A minibinder against a DUF3795 domain-containing protein

The binder covered a patch of helices and loops on a DUF3795 domain-containing protein from a Bacteroidales bacterium. The surface was largely polar, offering carboxylates, amides and backbone groups alongside aromatic rings. All structures and binding effects described here were predicted by computation, and none was measured.

Target sequence: MNSYSEILNKLGPCGLNCSKCFAFANGDIKELSSELKKSLGNFDIYAERFIELLNKPVFKKFPDFKVMLNHFATVKCKGCRNDECKLFSACKVKQCSKDHNVDFCFQCAEFPCNKHGFDEHLAKRWITIQNKMEDNGVEVYYNEIRDLPRY

Starting binder: VDLFAQARGSPAGLARAILAATPEERRAAREEWARVPKSGLSPEERELRRVGRILLSRLGRLDARHYV

Predicted complex (target, then binder):
Amino acid sequence: MNSYSEILNKLGPCGLNCSKCFAFANGDIKELSSELKKSLGNFDIYAERFIELLNKPVFKKFPDFKVMLNHFATVKCKGCRNDECKLFSACKVKQCSKDHNVDFCFQCAEFPCNKHGFDEHLAKRWITIQNKMEDNGVEVYYNEIRDLPRY
Amino acid sequence: VDLFAQARGSPAGLARAILAATPEERRAAREEWARVPKSGLSPEERELRRVGRILLSRLGRLDARHYV
């Protein structure tokens, strides 16, 4: 069972899971990308050889894959409670939650509101997530989604 | 501190407990609120939760403004 403080490090006030966010410095995508990069070693040298040796044109894509892998391995976001959102630049939830001294939006008397800065699709997801957290409790909610992909 | 338990099932008791609490006690109550599932509550407990949401939210804003 995770402590409440551990849950706050993983869930933003909006309820999105930072541990599965591509931008999170302590997230699974960065960790797995770093491990994969390490395991691949000098594979870029061999990828050109495998085009000819294996007659497999998929290896022509390795340079672009390496660019993306390096991007994931070097992300630096400190999480939605400590950094500005890297996905939704118009998001106002971090500062709003601090101004209202709440951990999650469902704890605010104004919820649901229009002050979040989200587009329609994210706002619908936000309402669904907040209701689930309130209905089930944040510990149960986090345990249900902790291993699910964010995307 | 469990302010909802201190209320003894009374909305007025809950209001008195929240108003008398320190900002830290209200912070702890918000944590407990986040952990306790709404789906298992009786109608009476849900009404206490509704009253607590209003009071903790309004006082939470005041608590944040007194931060220096």

The third helix of the 68-residue binder lay against target Tyr4, Asn101, Asp103, Gln107, Val138 and Glu139. The following loop ran along target Glu134 to Asn136, and the fourth helix met target His100, Asn101 and Cys108 to Phe111. Each trial changed the parent sequence, meaning the best binder found up to that point.

1. The binder with glutamine in place of Arg35, isoleucine in place of Arg61 and proline in place of Ala64 was predicted to bind far less avidly than the parent sequence. The arginines had formed salt bridges with target Glu139 and Glu110, and Ala64 had rested against target Asn101. The variant could not be placed reliably, so lost charge pairing and a proline-distorted helix were only plausible causes.

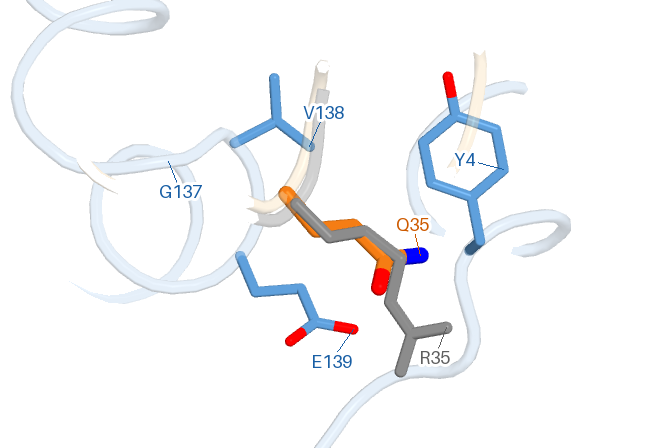
Glutamine (new, orange) in place of Arg35 (old, gray), overlaid on the parent pose near target Tyr4, Val138 and Glu139 (blue). Here and below, any dashes link polar atoms that lie close in one sampled model; the description keeps to bonds found in a majority of the models.

2. Arginine in place of Glu31, tyrosine in place of Trp33 and lysine in place of Arg53 together improved predicted binding, and all were carried forward. Arg31 kept the contact with target Tyr4 and added a salt bridge to Asp103, while Tyr33 lost tryptophan's contact with target Gln107. Lys53 left target Cys108, Ala109 and Phe111 to bond with the Phe106 backbone and pair with Glu134. Better charge matching may have helped, but no single change could be credited.

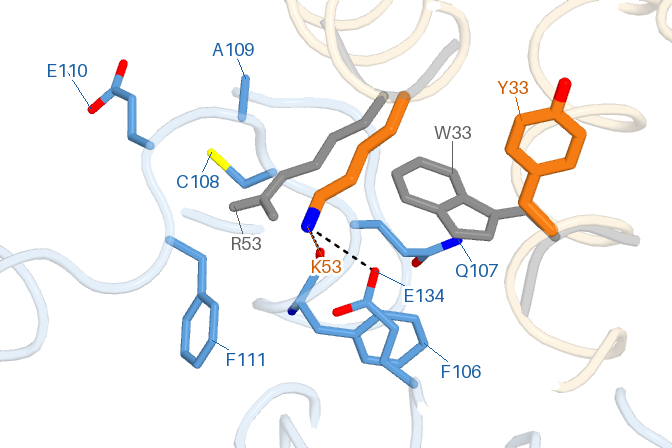
Lysine in place of Arg53 and tyrosine in place of Trp33, with target Phe106 to Phe111 and Glu134.

3. Against the target, glutamine in place of Val36 made for essentially unchanged predicted binding, and valine stayed. Either side chain at this loop position only grazed target Glu134 and Gly137, so the amide apparently found no useful partner.

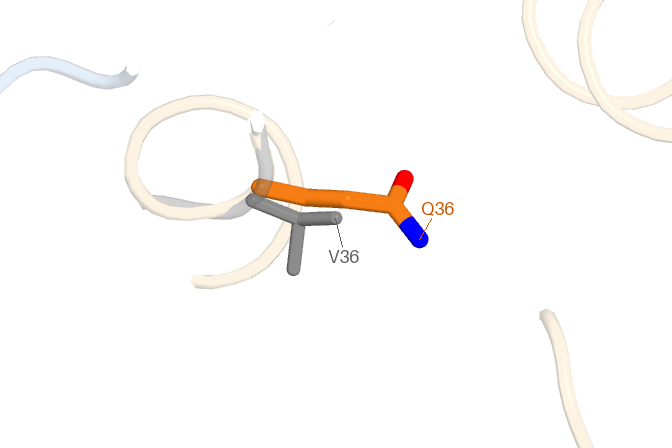
Glutamine in place of Val36, with no target residue near enough to draw.

4. With serine in place of Gly60, the binder was modelled as looser than the parent sequence, and glycine was kept. This fourth-helix position went from brushing target His100 and Asn101 to making a backbone hydrogen bond with Asn101, against which binder Ala64 also settled. These gains did not explain the setback.

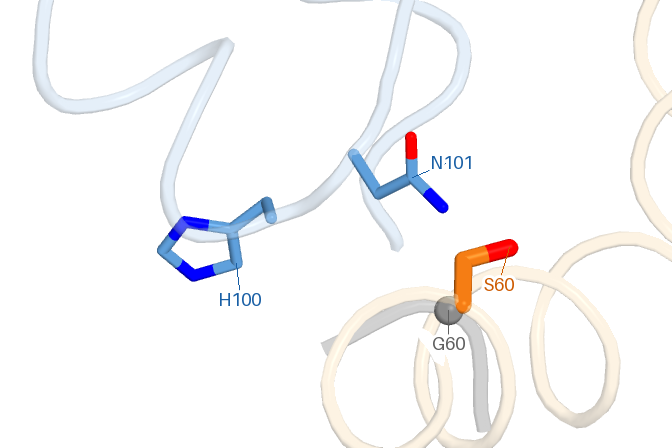
Serine in place of Gly60, beside target His100 and Asn101.

5. The binder with lysine in place of Arg31, leucine in place of Pro37 and isoleucine in place of Ala64 was expected to bind far less avidly and was discarded. Arg31 had engaged target Tyr4 and Asp103, Pro37 had lain against target Asn136, and Ala64 had been marginal. No dependable arrangement of the complex emerged to show which change mattered.

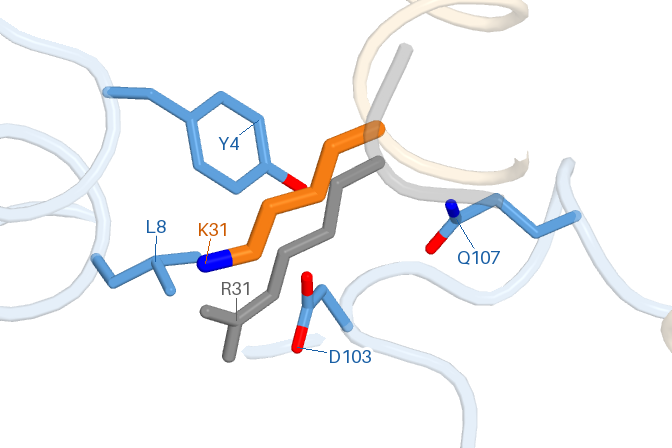
Lysine in place of Arg31, overlaid on the parent pose near target Tyr4, Leu8, Asp103 and Gln107.

6. Histidine in place of Arg30 strengthened computed binding and entered the parent sequence. Arginine had reached from the third helix to target Asn101. Histidine instead lay against target Gln107 and bonded to its backbone, preserving the existing main-chain bond to that residue. Binder Arg27 gained contacts with target Asn101 and Val102 and a salt bridge to Asp103, suggesting that the compact ring left it more room.

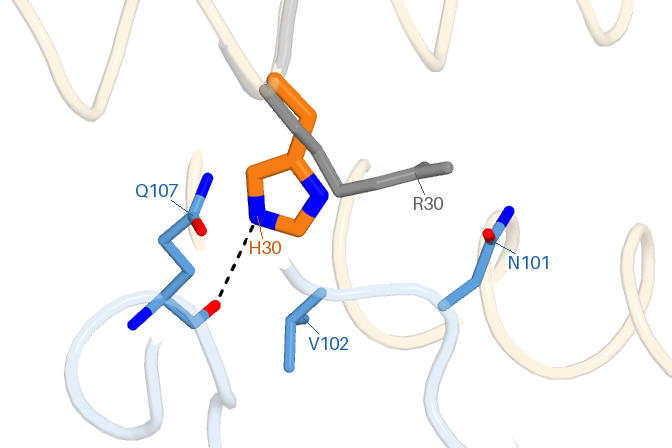
Histidine in place of Arg30, with target Asn101, Val102 and Gln107.

7. Methionine in place of Leu19, arginine in place of His30 and aspartate in place of Gly60 made for a far worse predicted binder, and none was retained. Position 19 had no lasting target contact in either form, and Asp60 hydrogen-bonded to target Asn101. Arg30 kept only its main-chain bond to target Gln107, while binder Arg27 and Arg31 lost packing along target Asn101 to Asp103. Undoing the previous change probably contributed.

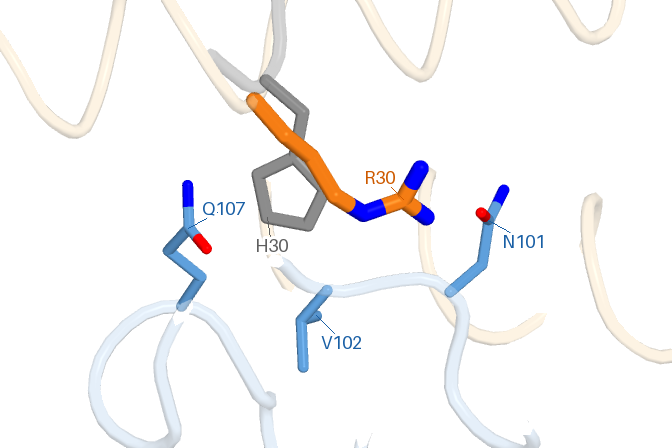
Arginine in place of His30, with target Asn101, Val102 and Gln107.

8. Serine in place of Gly60 was evaluated again, now alongside binder His30, and the modelled binder was looser than the parent sequence. This time glycine held the backbone bond to target Asn101 and serine lost it. Since serine fared worse with or without that bond, limited room for a side chain was a more consistent, though unproven, explanation.

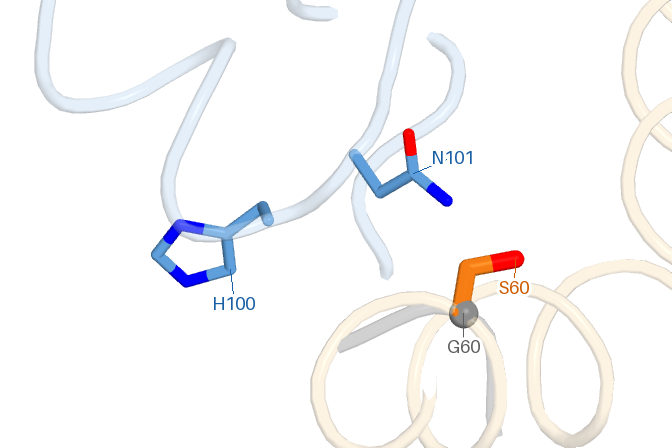
Serine in place of Gly60, near target His100 and Asn101.

9. The binder with methionine in place of Ala34 was predicted to bind less avidly, so alanine remained. In the third helix, alanine had nestled among target Tyr4, Phe106 and Gln107, its backbone bonded to that of Val138. Methionine lost the Tyr4 and Val138 interactions, and binder His30 and Arg35 also shed contacts. Despite new packing by binder Pro37 and Arg49, the longer side chain seemed too bulky for the site.

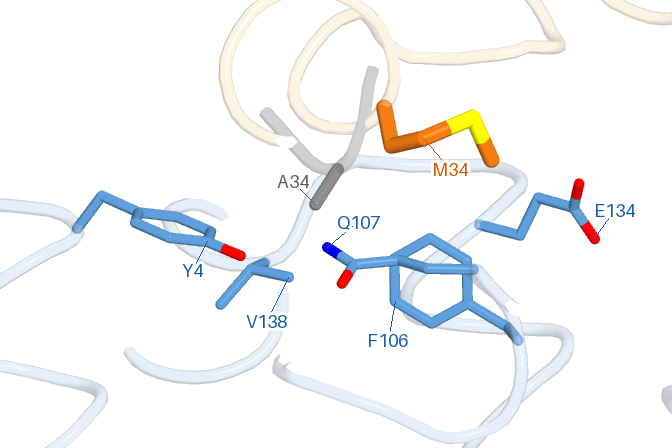
Methionine in place of Ala34, among target Tyr4, Phe106, Gln107, Glu134 and Val138.

10. Methionine in place of Arg49 improved predicted binding and was adopted. This fourth-helix position gave up a salt bridge to target Glu134 and kept no persistent contact. Binder Tyr33 now lay against Glu134, Lys38 exchanged its earlier contacts there for a different bond to the Glu134 backbone, and Ser39 lost a main-chain bond to target Asp135. With binder Lys53 also available to pair with Glu134, removing arginine may have eased crowding of positive charge.

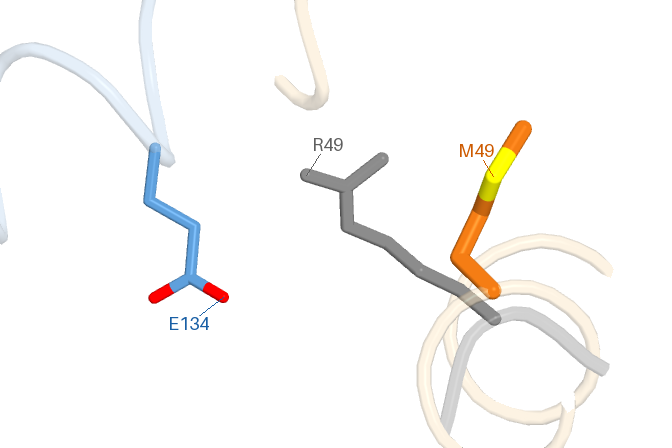
Methionine in place of Arg49, with target Glu134.

11. Serine in place of Ala34, alanine in place of Pro37 and isoleucine in place of Lys38 made for a far worse computed binder, and the set was dropped. Ser34 hydrogen-bonded to target Gln107, Ala37 still touched target Asn136, and Ile38 and Ser39 bonded along the backbone of target Glu134 and Asp135. The contacts did not account for the loss, although replacing proline might have slackened the loop.

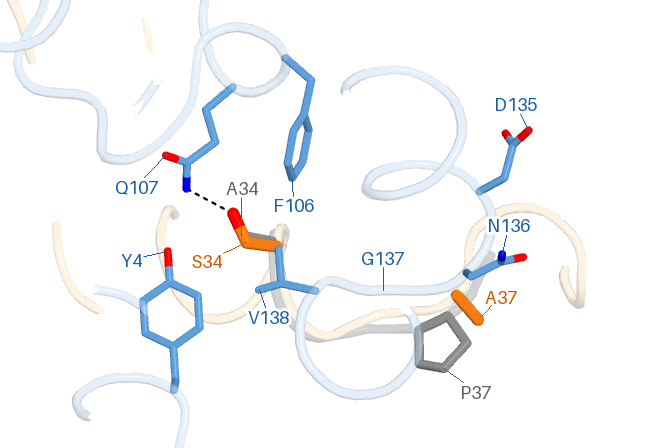
Serine in place of Ala34 and alanine in place of Pro37, with target Tyr4, Phe106, Gln107 and Asp135 to Val138.

12. When leucine in place of Pro37 was evaluated alone, the binder was predicted to be far looser than the parent sequence and could not be positioned with confidence. Proline, which was kept, had sat against target Asn136, and its ring probably shaped the loop for backbone pairing. This change might also have been enough to explain trial 5.

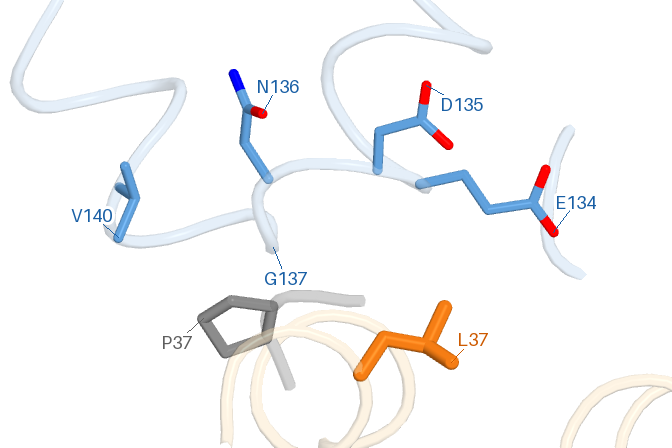
Leucine in place of Pro37, overlaid on the parent pose near target Glu134 to Gly137 and Val140.

13. The binder with glutamine in place of Arg27 was expected to bind about as avidly as the parent sequence, which stood. From the third helix, arginine had hydrogen-bonded to target Asn101, touched Val102 and paired with Asp103, whereas glutamine scarcely reached Asn101. The contacts overstated this position's importance, perhaps because binder Arg31 also paired with Asp103.

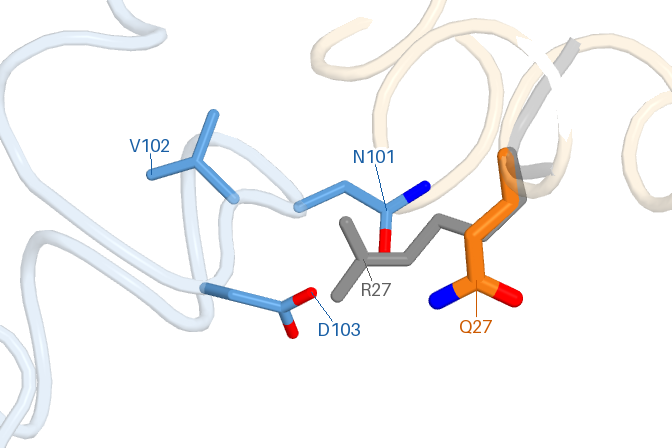
Glutamine in place of Arg27, with target Asn101, Val102 and Asp103.

14. Histidine in place of Arg31 impaired modelled binding and was not kept. The contact with target Tyr4 survived, but the salt bridge to Asp103 became a hydrogen bond, and binder Arg27 lost a bond to target Asn101. Shorter and mostly uncharged, histidine was probably a poorer partner for the carboxylate.

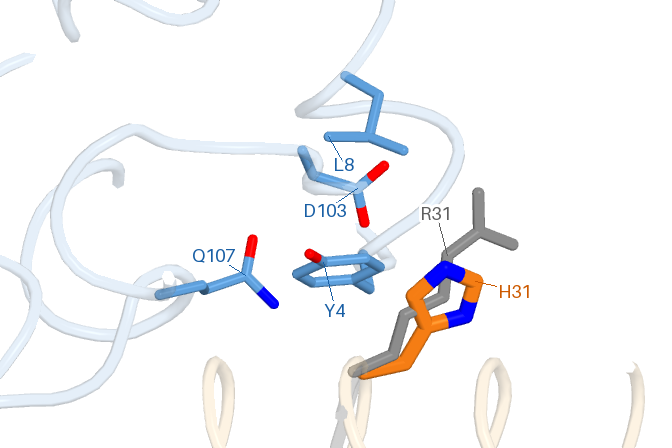
Histidine in place of Arg31, with target Tyr4, Leu8, Asp103 and Gln107.

15. Against the target, leucine in place of Val36 made for much the same predicted affinity, and valine again stayed. Like glutamine earlier, leucine merely skirted target Glu134 and Gly137, suggesting that side-chain polarity mattered little here.

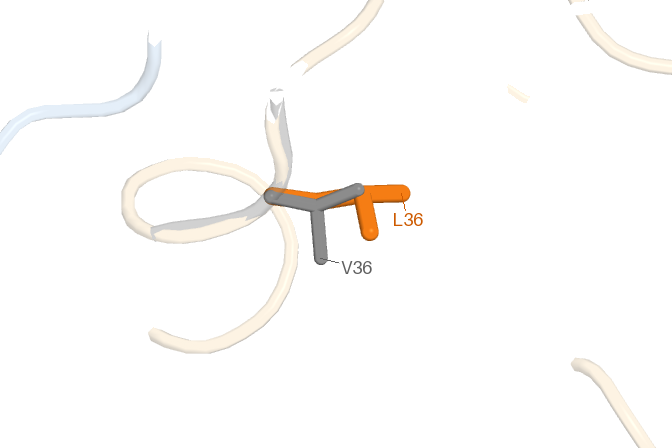
Leucine in place of Val36, with no target residue close enough to show.

16. With glutamine in place of Arg31, histidine in place of Tyr33 and alanine in place of Arg35, the binder was computed to be far looser and was set aside. Gln31 reduced the salt bridge with target Asp103 to a hydrogen bond. His33 lost tyrosine's hold on target Phe106 and Glu134, and Ala35 gave up both packing with target Tyr4 and charge pairing with Glu139. The cost could not be divided among these third-helix changes.

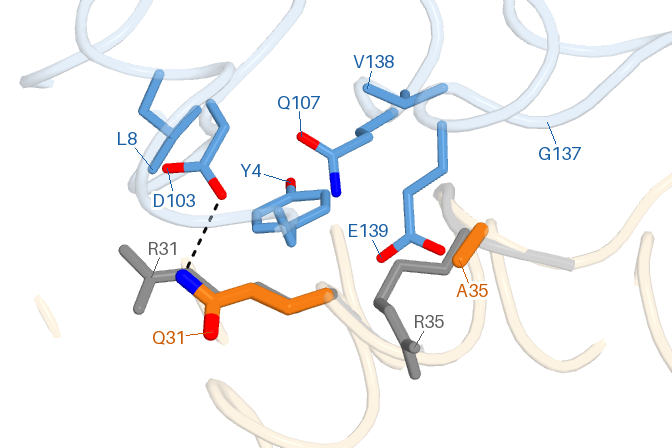
Glutamine in place of Arg31 and alanine in place of Arg35, with target residues including Tyr4, Asp103 and Glu139.

17. The binder with leucine in place of Tyr33, arginine in place of Lys53 and aspartate in place of Arg61 was predicted to bind far less avidly and was rejected. Leu33 made no stable contact, and Arg53 still paired with target Glu134 but lost Phe106 and Gln107. Asp61 bonded to target His100 yet put a negative charge near Glu110, while binder Gly60 and Ala64 lost contacts with target Asn101. Repulsion plausibly added to the lost packing.

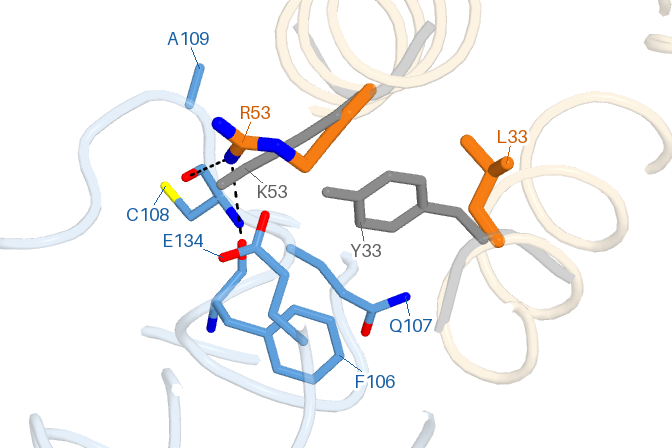
Arginine in place of Lys53 and leucine in place of Tyr33, with target Phe106 to Ala109 and Glu134.

18. Leucine in place of Ile54 left predicted binding about where it was, and isoleucine remained. Both isomers made only glancing contact from the fourth helix with target Ala109, so the shifted branch presumably had little to disturb.

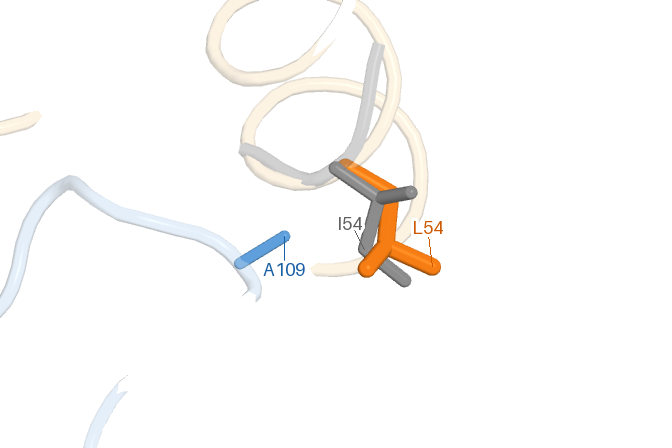
Leucine in place of Ile54, near target Ala109.

19. Glutamine in place of Arg61 made for a binder of about equal computed affinity and was not adopted. It still rested against target His100, but lost the hydrogen bond there and the salt bridge to Glu110. A positive charge therefore seemed dispensable at this fourth-helix position.

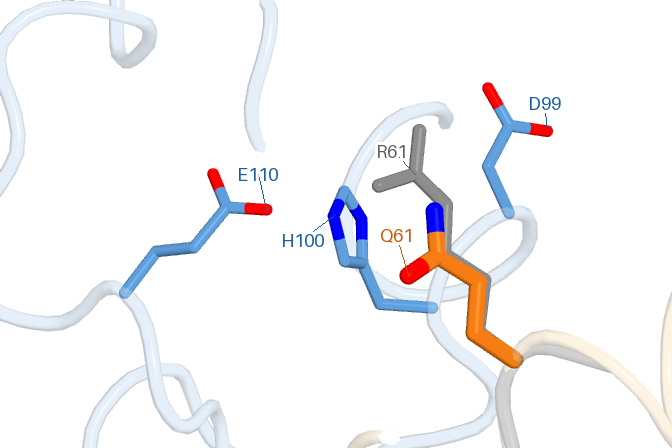
Glutamine in place of Arg61, with target Asp99, His100 and Glu110.

The best design was the one from trial 10, predicted to bind far better than the starting binder through a confidently modelled interface. It carried histidine in place of Arg30, arginine in place of Glu31, tyrosine in place of Trp33, methionine in place of Arg49 and lysine in place of Arg53.

Final binder: VDLFAQARGSPAGLARAILAATPEERRAAHREYARVPKSGLSPEERELMRVGKILLSRLGRLDARHYV

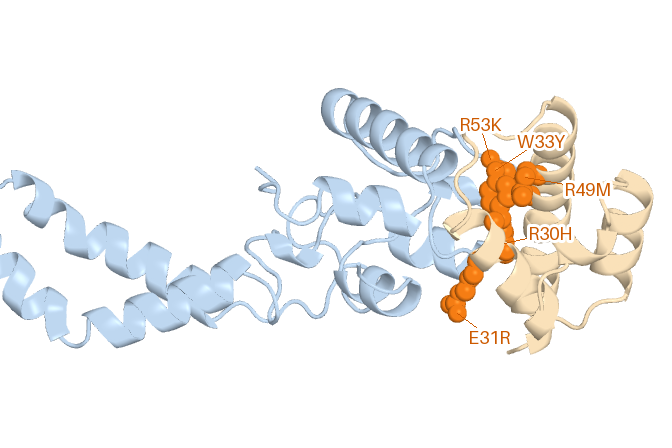
The final complex, with the target pale blue, the binder pale orange and side chains that differ from the start as orange spheres.

On the binder's third helix, the predictions favored histidine at 30 against target Gln107, a long cationic side chain at 31 for target Tyr4 and Asp103, and a small alanine at 34. They also favored proline at 37 in the loop, and neutral methionine at 49 and glycine at 60 in the fourth helix. Binder Tyr33 and Lys53, facing target Phe106 and Glu134, and binder Arg35, facing target Tyr4 and Glu139, were supported only by combined changes. Binder positions 27, 36, 54 and 61 tolerated the single replacements tried.

The predictions argued against bulk at 34, serine at 60, loss of the loop proline and loss of charge at 31, and less certainly against an acid at 61. Overall they favored a close fit with selectively placed positive charges, since only some salt bridges to this acidic patch appeared to help.